Side-chain changes in a nanobody designed against YbaA

The target was the uncharacterized protein YbaA from Escherichia coli O157:H7.

Target sequence: MKYVDGFVVAVPADKKDAYREMAAKAAPLFKEFGALRIVECWASDVPDGKVTDFRMAVKAEENEEVVFSWIEYPSKEVRDAANQKMMSDPRMKEFGESMPFDGKRMIYGGFESIIDE

Starting nanobody, numbered sequentially along the chain: QVQLQESGGGLVQAGGSLRLSCAASGRTFSTFFYGWYRQAPGKEREFVATISTGGVTVYADSVKGRFTISRDNAKNTVYLQMNSLKPEDTAVYYCAAAEGLLGIGVRRPDFIPYWGQGTQVTVSS

In silico complex, binder last:
Amino acid sequence: MKYVDGFVVAVPADKKDAYREMAAKAAPLFKEFGALRIVECWASDVPDGKVTDFRMAVKAEENEEVVFSWIEYPSKEVRDAANQKMMSDPRMKEFGESMPFDGKRMIYGGFESIIDE
Amino acid sequence: QVQLQESGGGLVQAGGSLRLSCAASGRTFSTFFYGWYRQAPGKEREFVATISTGGVTVYADSVKGRFTISRDNAKNTVYLQMNSLKPEDTAVYYCAAAEGLLGIGVRRPDFIPYWGQGTQVTVSS
């Protein structure tokens, strides 16, 4: 069963290209460290909720769009090892510093897959 | 939840040394790291050093070779040994903790969810 890191991020709409460029450069490094698949999704049809929704979850501002992303790993052990390697890899320093969004409003976590078809 | 308490700050002459401690309590996450960050008057909080549960260390360029981060797993305490202190090291030093996206975001304080209250370090010339 795969292990998944999930992310929801509010990104300024005028920084979509910068976000895409950063994500495209980072993806091969994640795979080098053991990730199976990386998917980055820009909001397309994200409805407003009465109690909650994707925009509320990250306190998205009017000029921001929601990114929904995940990274698949073969196991939690591989995911944990990948995070340790990335912490010390100098190539990752640039990506962390150049992320074009407010990190305080990012939500993320690790999930065990319970259905994987 | 994680609670963090710093100690060991104070006034020291340039060229001197201090050792900061951070006692951590509460829930421990599997990818949990500890770090030290600092904020000088009128400046943004900046990364100083981090240590993973596996002992991997990362340092800001400005402190490399002078500061050493370490962890005592039995006491759940993280240390920052600061040698050859300079007046520009004057700041409030914060202990911090996080899990998850550490390899990408370790240098940005806005990714870090858990913080101590800070301890003042003042280096006089």
């Amino acid at each position: 069963m795969k292990y998944v890191d999930g992310f929801v991020v509010a990104v300024p709409a005028d920084k979509k290209d910068a976000y895409r460029e950063m994500a495209a450069k980072a993806a091969p490094l994640f795979k080098e460290f053991g990730a199976l698949r990386i998917v980055e999704c820009w909001a397309s049809d994200v409805p407003d909720g009465k109690v909650t929704d994707f925009r509320m979850a990250v306190k998205a501002e009017e000029n921001e769009e929601v990114v929904f992303s995940w990274i698949e790993y073969p196991s939690k052990e591989v995911r944990d090892a990948a995070n340790q390697k990335m912490m010390s890899d100098p190539r990752m320093k640039e990506f962390g510093e150049s992320m074009p969004f407010d990190g305080k409003r990012m939500i993320y976590g690790g999930f065990e897959s319970i259905i994987d078809e | 939840q994680v609670q963090l308490q710093e100690s060991g700050g104070g006034l020291v002459q340039a060229g001197g040394s201090l050792r900061l401690s951070c006692a951590a309590s509460g829930r421990t996450f599997s990818t949990f790291f500890y770090g030290w960050y600092r904020q000088a008057p009128g400046k943004e909080r900046e990364f100083v050093a981090t240590i993973s549960t596996g002992g991997v260390t990362v340092y800001a360029d400005s402190v490399k070779g002078r500061f050493t981060i370490s962890r005592d797993n039995a006491k759940n305490t993280v240390y920052l040994q600061m040698n050859s202190l300079k007046p520009e090291d004057t700041a409030v030093y914060y202990c911090a903790a996080a899990e998850g996206l550490l390899g990408i975001g370790v240098r940005r304080p806005d990714f870090i969810p858990y913080w101590g209250q800070g301890t003042q370090v003042t280096v006089s010339s």

All structures and binding effects described here were predicted by computation, and none was measured in a laboratory.

In terms of predicted binding, changing the binder's Asp110 to Gln was a large step backward from the starting design, which served as the reference. Asp110, in the CDR3 loop, had hydrogen-bonded to the backbone of target Gly103 and Lys104. It also lay near the target's Asp102, so removing its negative charge might have relieved a repulsion. Yet the mutant could not be placed reliably on the target, suggesting that the short carboxylate's fit mattered more. Asp110 was retained.

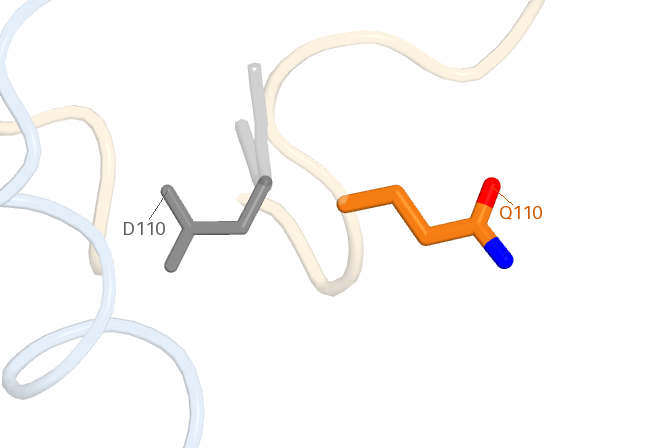
Binder Asp110 to Gln, with the old binder overlaid on the new pose, the old side chain gray and the new one orange; target residues, blue elsewhere, are too distant to be drawn. Here and below, any dashes link polar atoms that lie close in one sampled model; a bond that most other predictions lack is treated as absent in the text.

The binder mutant Val56 to Tyr, in CDR2, showed a fall in predicted affinity. Valine had only grazed target Gln84, Met87 and Ser88, but with tyrosine the binding pose became uncertain. Such light contacts did not explain the loss, and valine stayed.

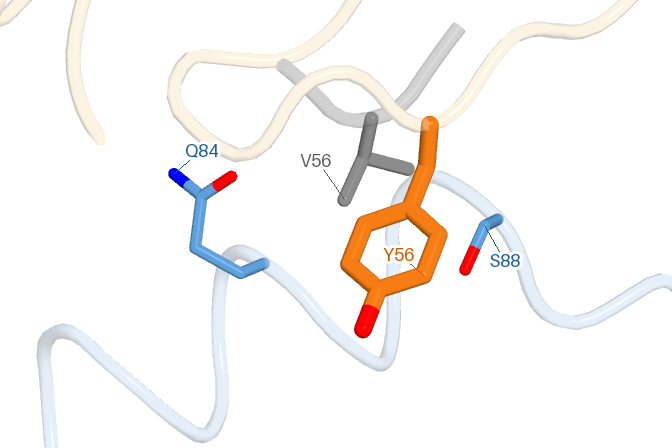
Binder Val56 to Tyr, with target Gln84 and Ser88.

It was the binder's Gly103 to Ser, in CDR3, that was examined next: predicted binding held about level. Glycine had brushed target Asn83, Met86, Met87 and Met92, whereas serine rested against Met87. Elsewhere, hydrogen bonds formed to target Gln84 and Tyr108, but binder Val58 and Phe111 lost packing against target Met87 and Met106, respectively. Gains and losses apparently cancelled, and the reference was unchanged.

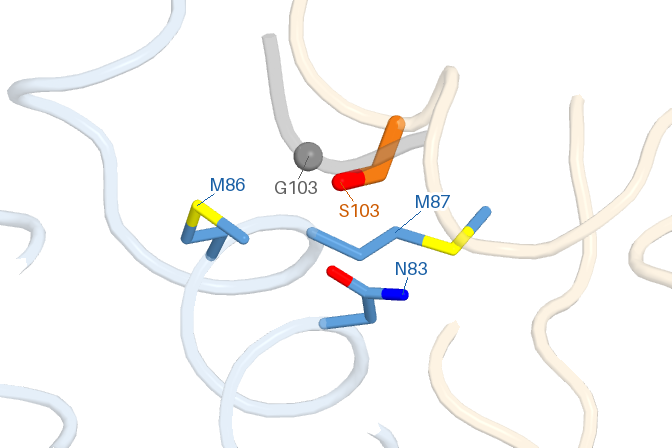
Binder Gly103 to Ser, with target Asn83, Met86 and Met87.

For modelled binding, Ile104 to Pro in the binder's CDR3 was a major setback. Isoleucine had nestled against a hydrophobic group of target residues, Phe30, Met92 and Met99, while the mutant had no dependable pose. Proline has less reach and restricts the backbone, so it may have spoiled both the packing and the loop's shape. The change was discarded.

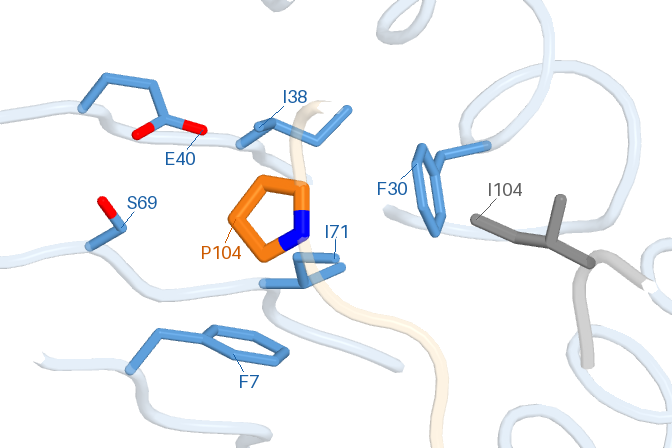
Binder Ile104 to Pro, with the old binder overlaid on the new pose and target Phe7, Phe30, Ile38, Glu40, Ser69 and Ile71.

The binder mutant Leu101 to Ile registered a rise in predicted affinity. At this CDR3 position leucine had packed against target Phe7 alone, while isoleucine also met Asp5, Tyr108 and Gly109, all in the target's strands. The two side chains are equal in size, but isoleucine branches nearer the backbone, a shape that probably suited this surface better. This mutant became the reference.

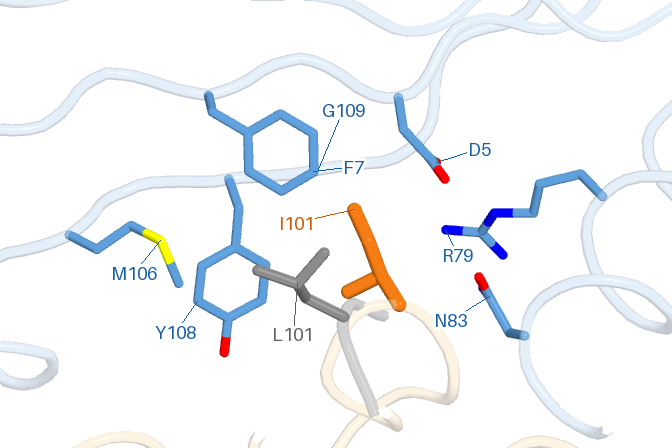
Binder Leu101 to Ile, among target residues including Asp5, Phe7, Tyr108 and Gly109.

The binder's Gly103 to Ser was then revisited with Ile101 in place: predicted binding improved greatly. Where glycine had only skimmed target Asn83 and Met87, serine packed against both of these helix residues and hydrogen-bonded to the Asn83 backbone. The same change had been neutral alongside Leu101, so its value depended on its neighbor. Perhaps Ile101 seated the loop where serine could make that bond. The double mutant became the reference.

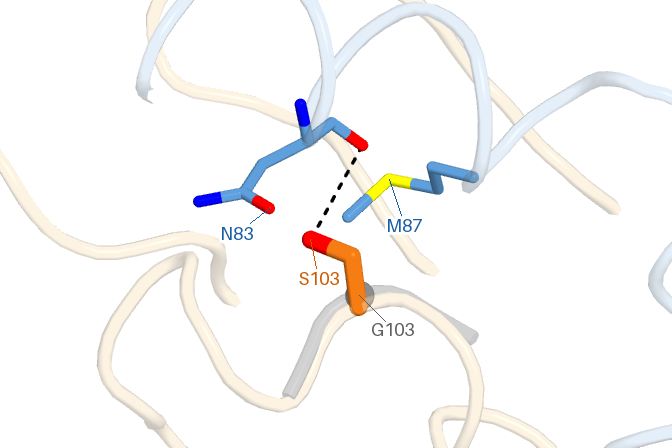
Binder Gly103 to Ser, with target Asn83 and Met87.

In terms of computed binding, the binder's Phe111 to Tyr was a step backward. This CDR3 ring had lain against target Met99, Phe101, Gly103 and Met106. Tyrosine gained a hydrogen bond to the backbone of target Gly96 but lost the Met99 contact. The bond, even with some new packing elsewhere, may not have repaid the cost of putting a hydroxyl in a largely nonpolar patch. Phenylalanine was kept.

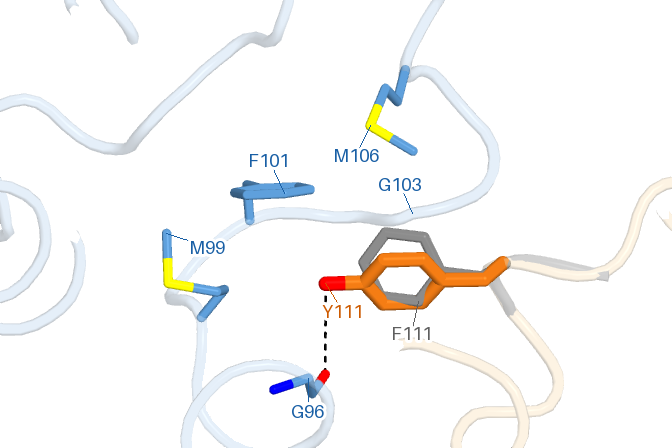
Binder Phe111 to Tyr, with target Gly96, Met99, Phe101, Gly103 and Met106.

With Glu99 to Lys in the binder's CDR3, predicted affinity went sharply down. Glutamate had hydrogen-bonded to target Tyr108, whereas lysine did so through its backbone. Binder Gly100 switched its backbone bond from target Asn83 to Tyr108, and binder Phe33 and Ser52 lost packing against target Met87 and Gln84, respectively. The charge reversal seemed to have shifted the binder at the expense of its hold on the helix, and it was not carried forward.

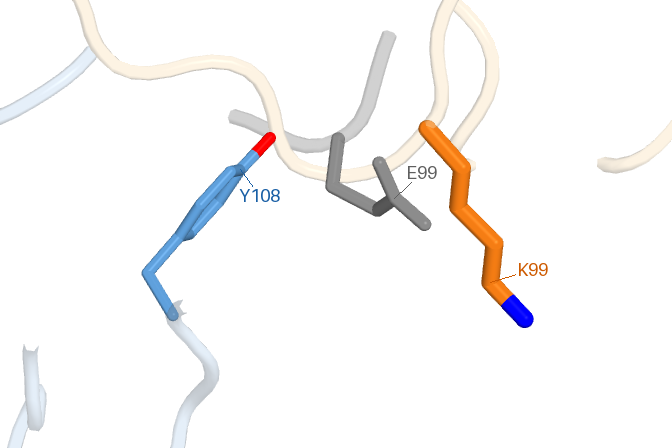
Binder Glu99 to Lys, with target Tyr108.

It was the binder's Ser103 to Gln that followed: modelled binding worsened greatly. Glutamine still lay against target Asn83 and Met87, but the hydrogen bond to the Asn83 backbone disappeared, as did the contacts of binder Ser52 with target Gln84. The site appeared to suit a short polar group, with a longer one displacing its neighbors. Serine remained.

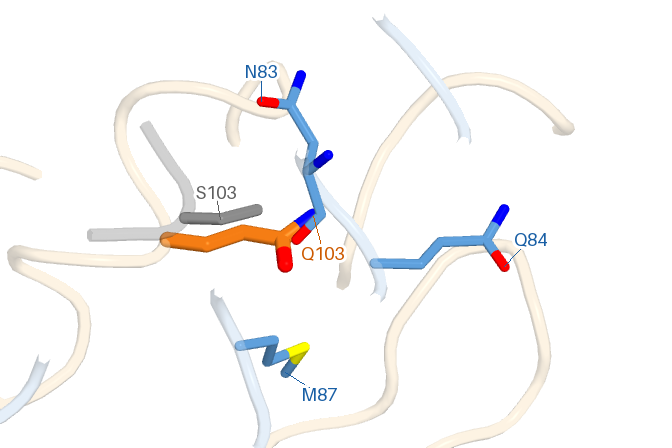
Binder Ser103 to Gln, with target Asn83, Gln84 and Met87.

In expected binding, the binder's Val56 to Ser fell far behind the reference. Valine's glancing contacts with target Gln84, Met87 and Ser88 again gave way to an uncertain pose. Since serine is small, excess bulk could not account for both this result and that of tyrosine. The reference stood.

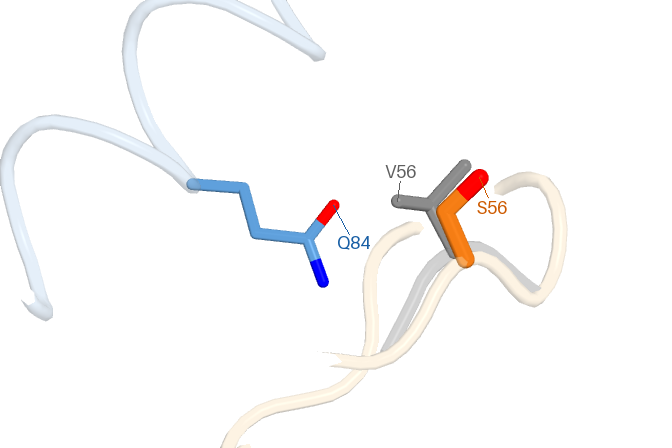
Binder Val56 to Ser, with the old binder overlaid on the new pose and target Gln84.

The binder mutant Gly105 to Phe moved predicted affinity up. This CDR3 glycine had made no lasting contact with the target, but the new ring settled against target Gly96 and Met106. Binder Ile104 also gained packing against target Met86, and binder Arg108 bonded to the backbone of target Glu97, although binder Phe111 lost touch with target Met99. The ring probably helped by covering more nonpolar surface. This mutant became the reference.

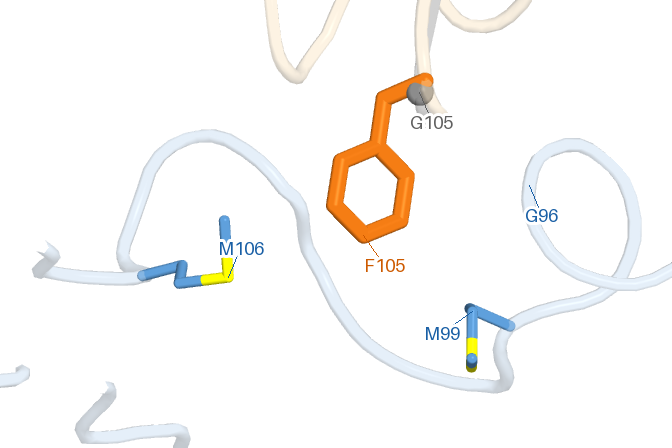
Binder Gly105 to Phe, with target Gly96, Met99 and Met106.

Next came the binder's Ile101 to Gly: predicted binding worsened. Packing against target Asp5, Phe7, Tyr108 and Gly109 was replaced by faint contacts with Phe7, Arg79, Asn83 and Tyr108. Binder Glu99 gained a salt bridge to target Arg79 but lost its bond to Tyr108. New polar contacts apparently could not replace a hydrophobic side chain on the strands, and Ile101 was retained.

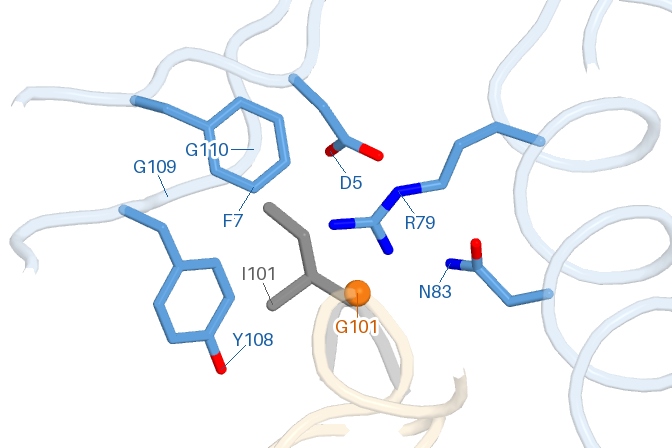
Binder Ile101 to Gly, among target residues including Asp5, Phe7, Arg79, Asn83 and Tyr108.

As to predicted binding, the binder's Val56 to Gln was a large step backward. Valine had again made only marginal contact with target Gln84, Met87 and Ser88, and its replacement again left the pose unresolved. The contacts offered no explanation, but tyrosine, serine and glutamine all bear polar groups and lack valine's branching next to the backbone. Valine, which was kept, may therefore have supported the shape of CDR2.

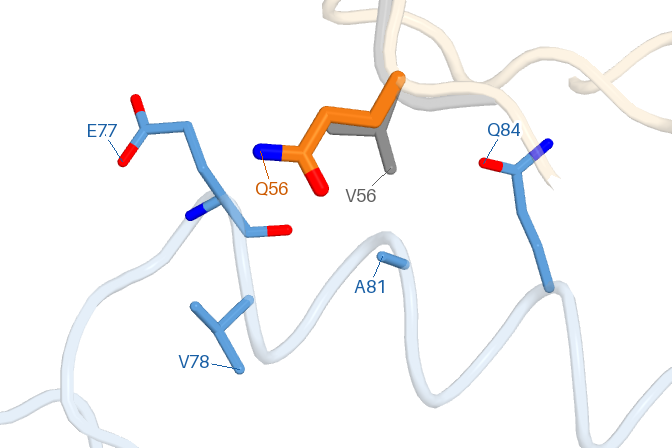
Binder Val56 to Gln, with the old binder overlaid on the new pose and target Glu77, Val78, Ala81 and Gln84.

For Gly54 to Ser in the binder's CDR2, predicted affinity was essentially flat. Glycine had hydrogen-bonded to target Gln84 through its backbone, and serine bonded to the same residue. Binder Glu99 gained packing against target Tyr108, while binder Ser52 lost packing against Gln84. The exchange looked even, and glycine stayed.

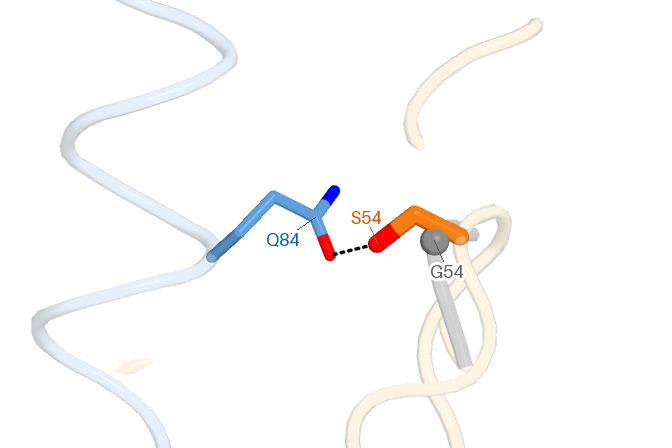
Binder Gly54 to Ser, with target Gln84.

The best design overall combined Leu101 to Ile, Gly103 to Ser and Gly105 to Phe. It was predicted to bind far better than the starting nanobody, and its interface was modelled with confidence.

Final sequence: QVQLQESGGGLVQAGGSLRLSCAASGRTFSTFFYGWYRQAPGKEREFVATISTGGVTVYADSVKGRFTISRDNAKNTVYLQMNSLKPEDTAVYYCAAAEGILSIFVRRPDFIPYWGQGTQVTVSS

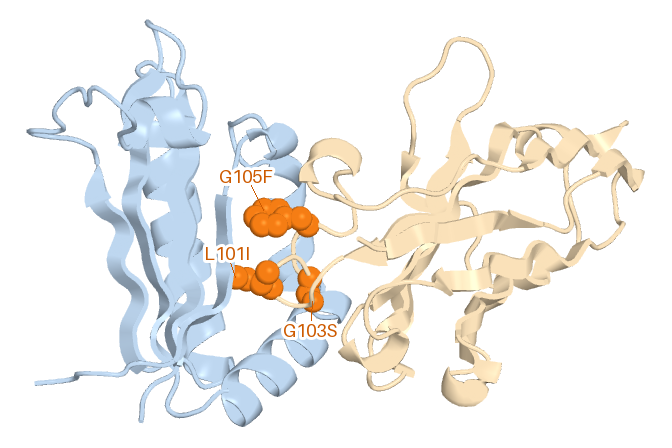
The final complex, with the target pale blue, the binder pale orange and the side chains that differ from the start as orange spheres.

Against YbaA, the predictions favored an interface carried mainly by CDR3, with well-fitted hydrophobic side chains: binder Ile101 on the target's strands around Phe7 and Tyr108, Ile104 against target Met86 and Met92, and Phe105 and Phe111 around target Met106. Among polar residues, they favored binder Glu99 by target Tyr108, Asp110 along the target backbone and, once Ile101 was present, a small Ser103 bonded to target Asn83. In CDR2, which met the target helix at Gln84, Met87 and Ser88, they preferred valine at binder position 56 and accepted glycine or serine at 54.

The predictions argued against stripping the binder's side chain at 101, lengthening it to glutamine at 103 or 110, placing proline at 104, reversing the charge at 99, adding a hydroxyl at 111, and treating Val56 as free to vary because it touched the target so lightly.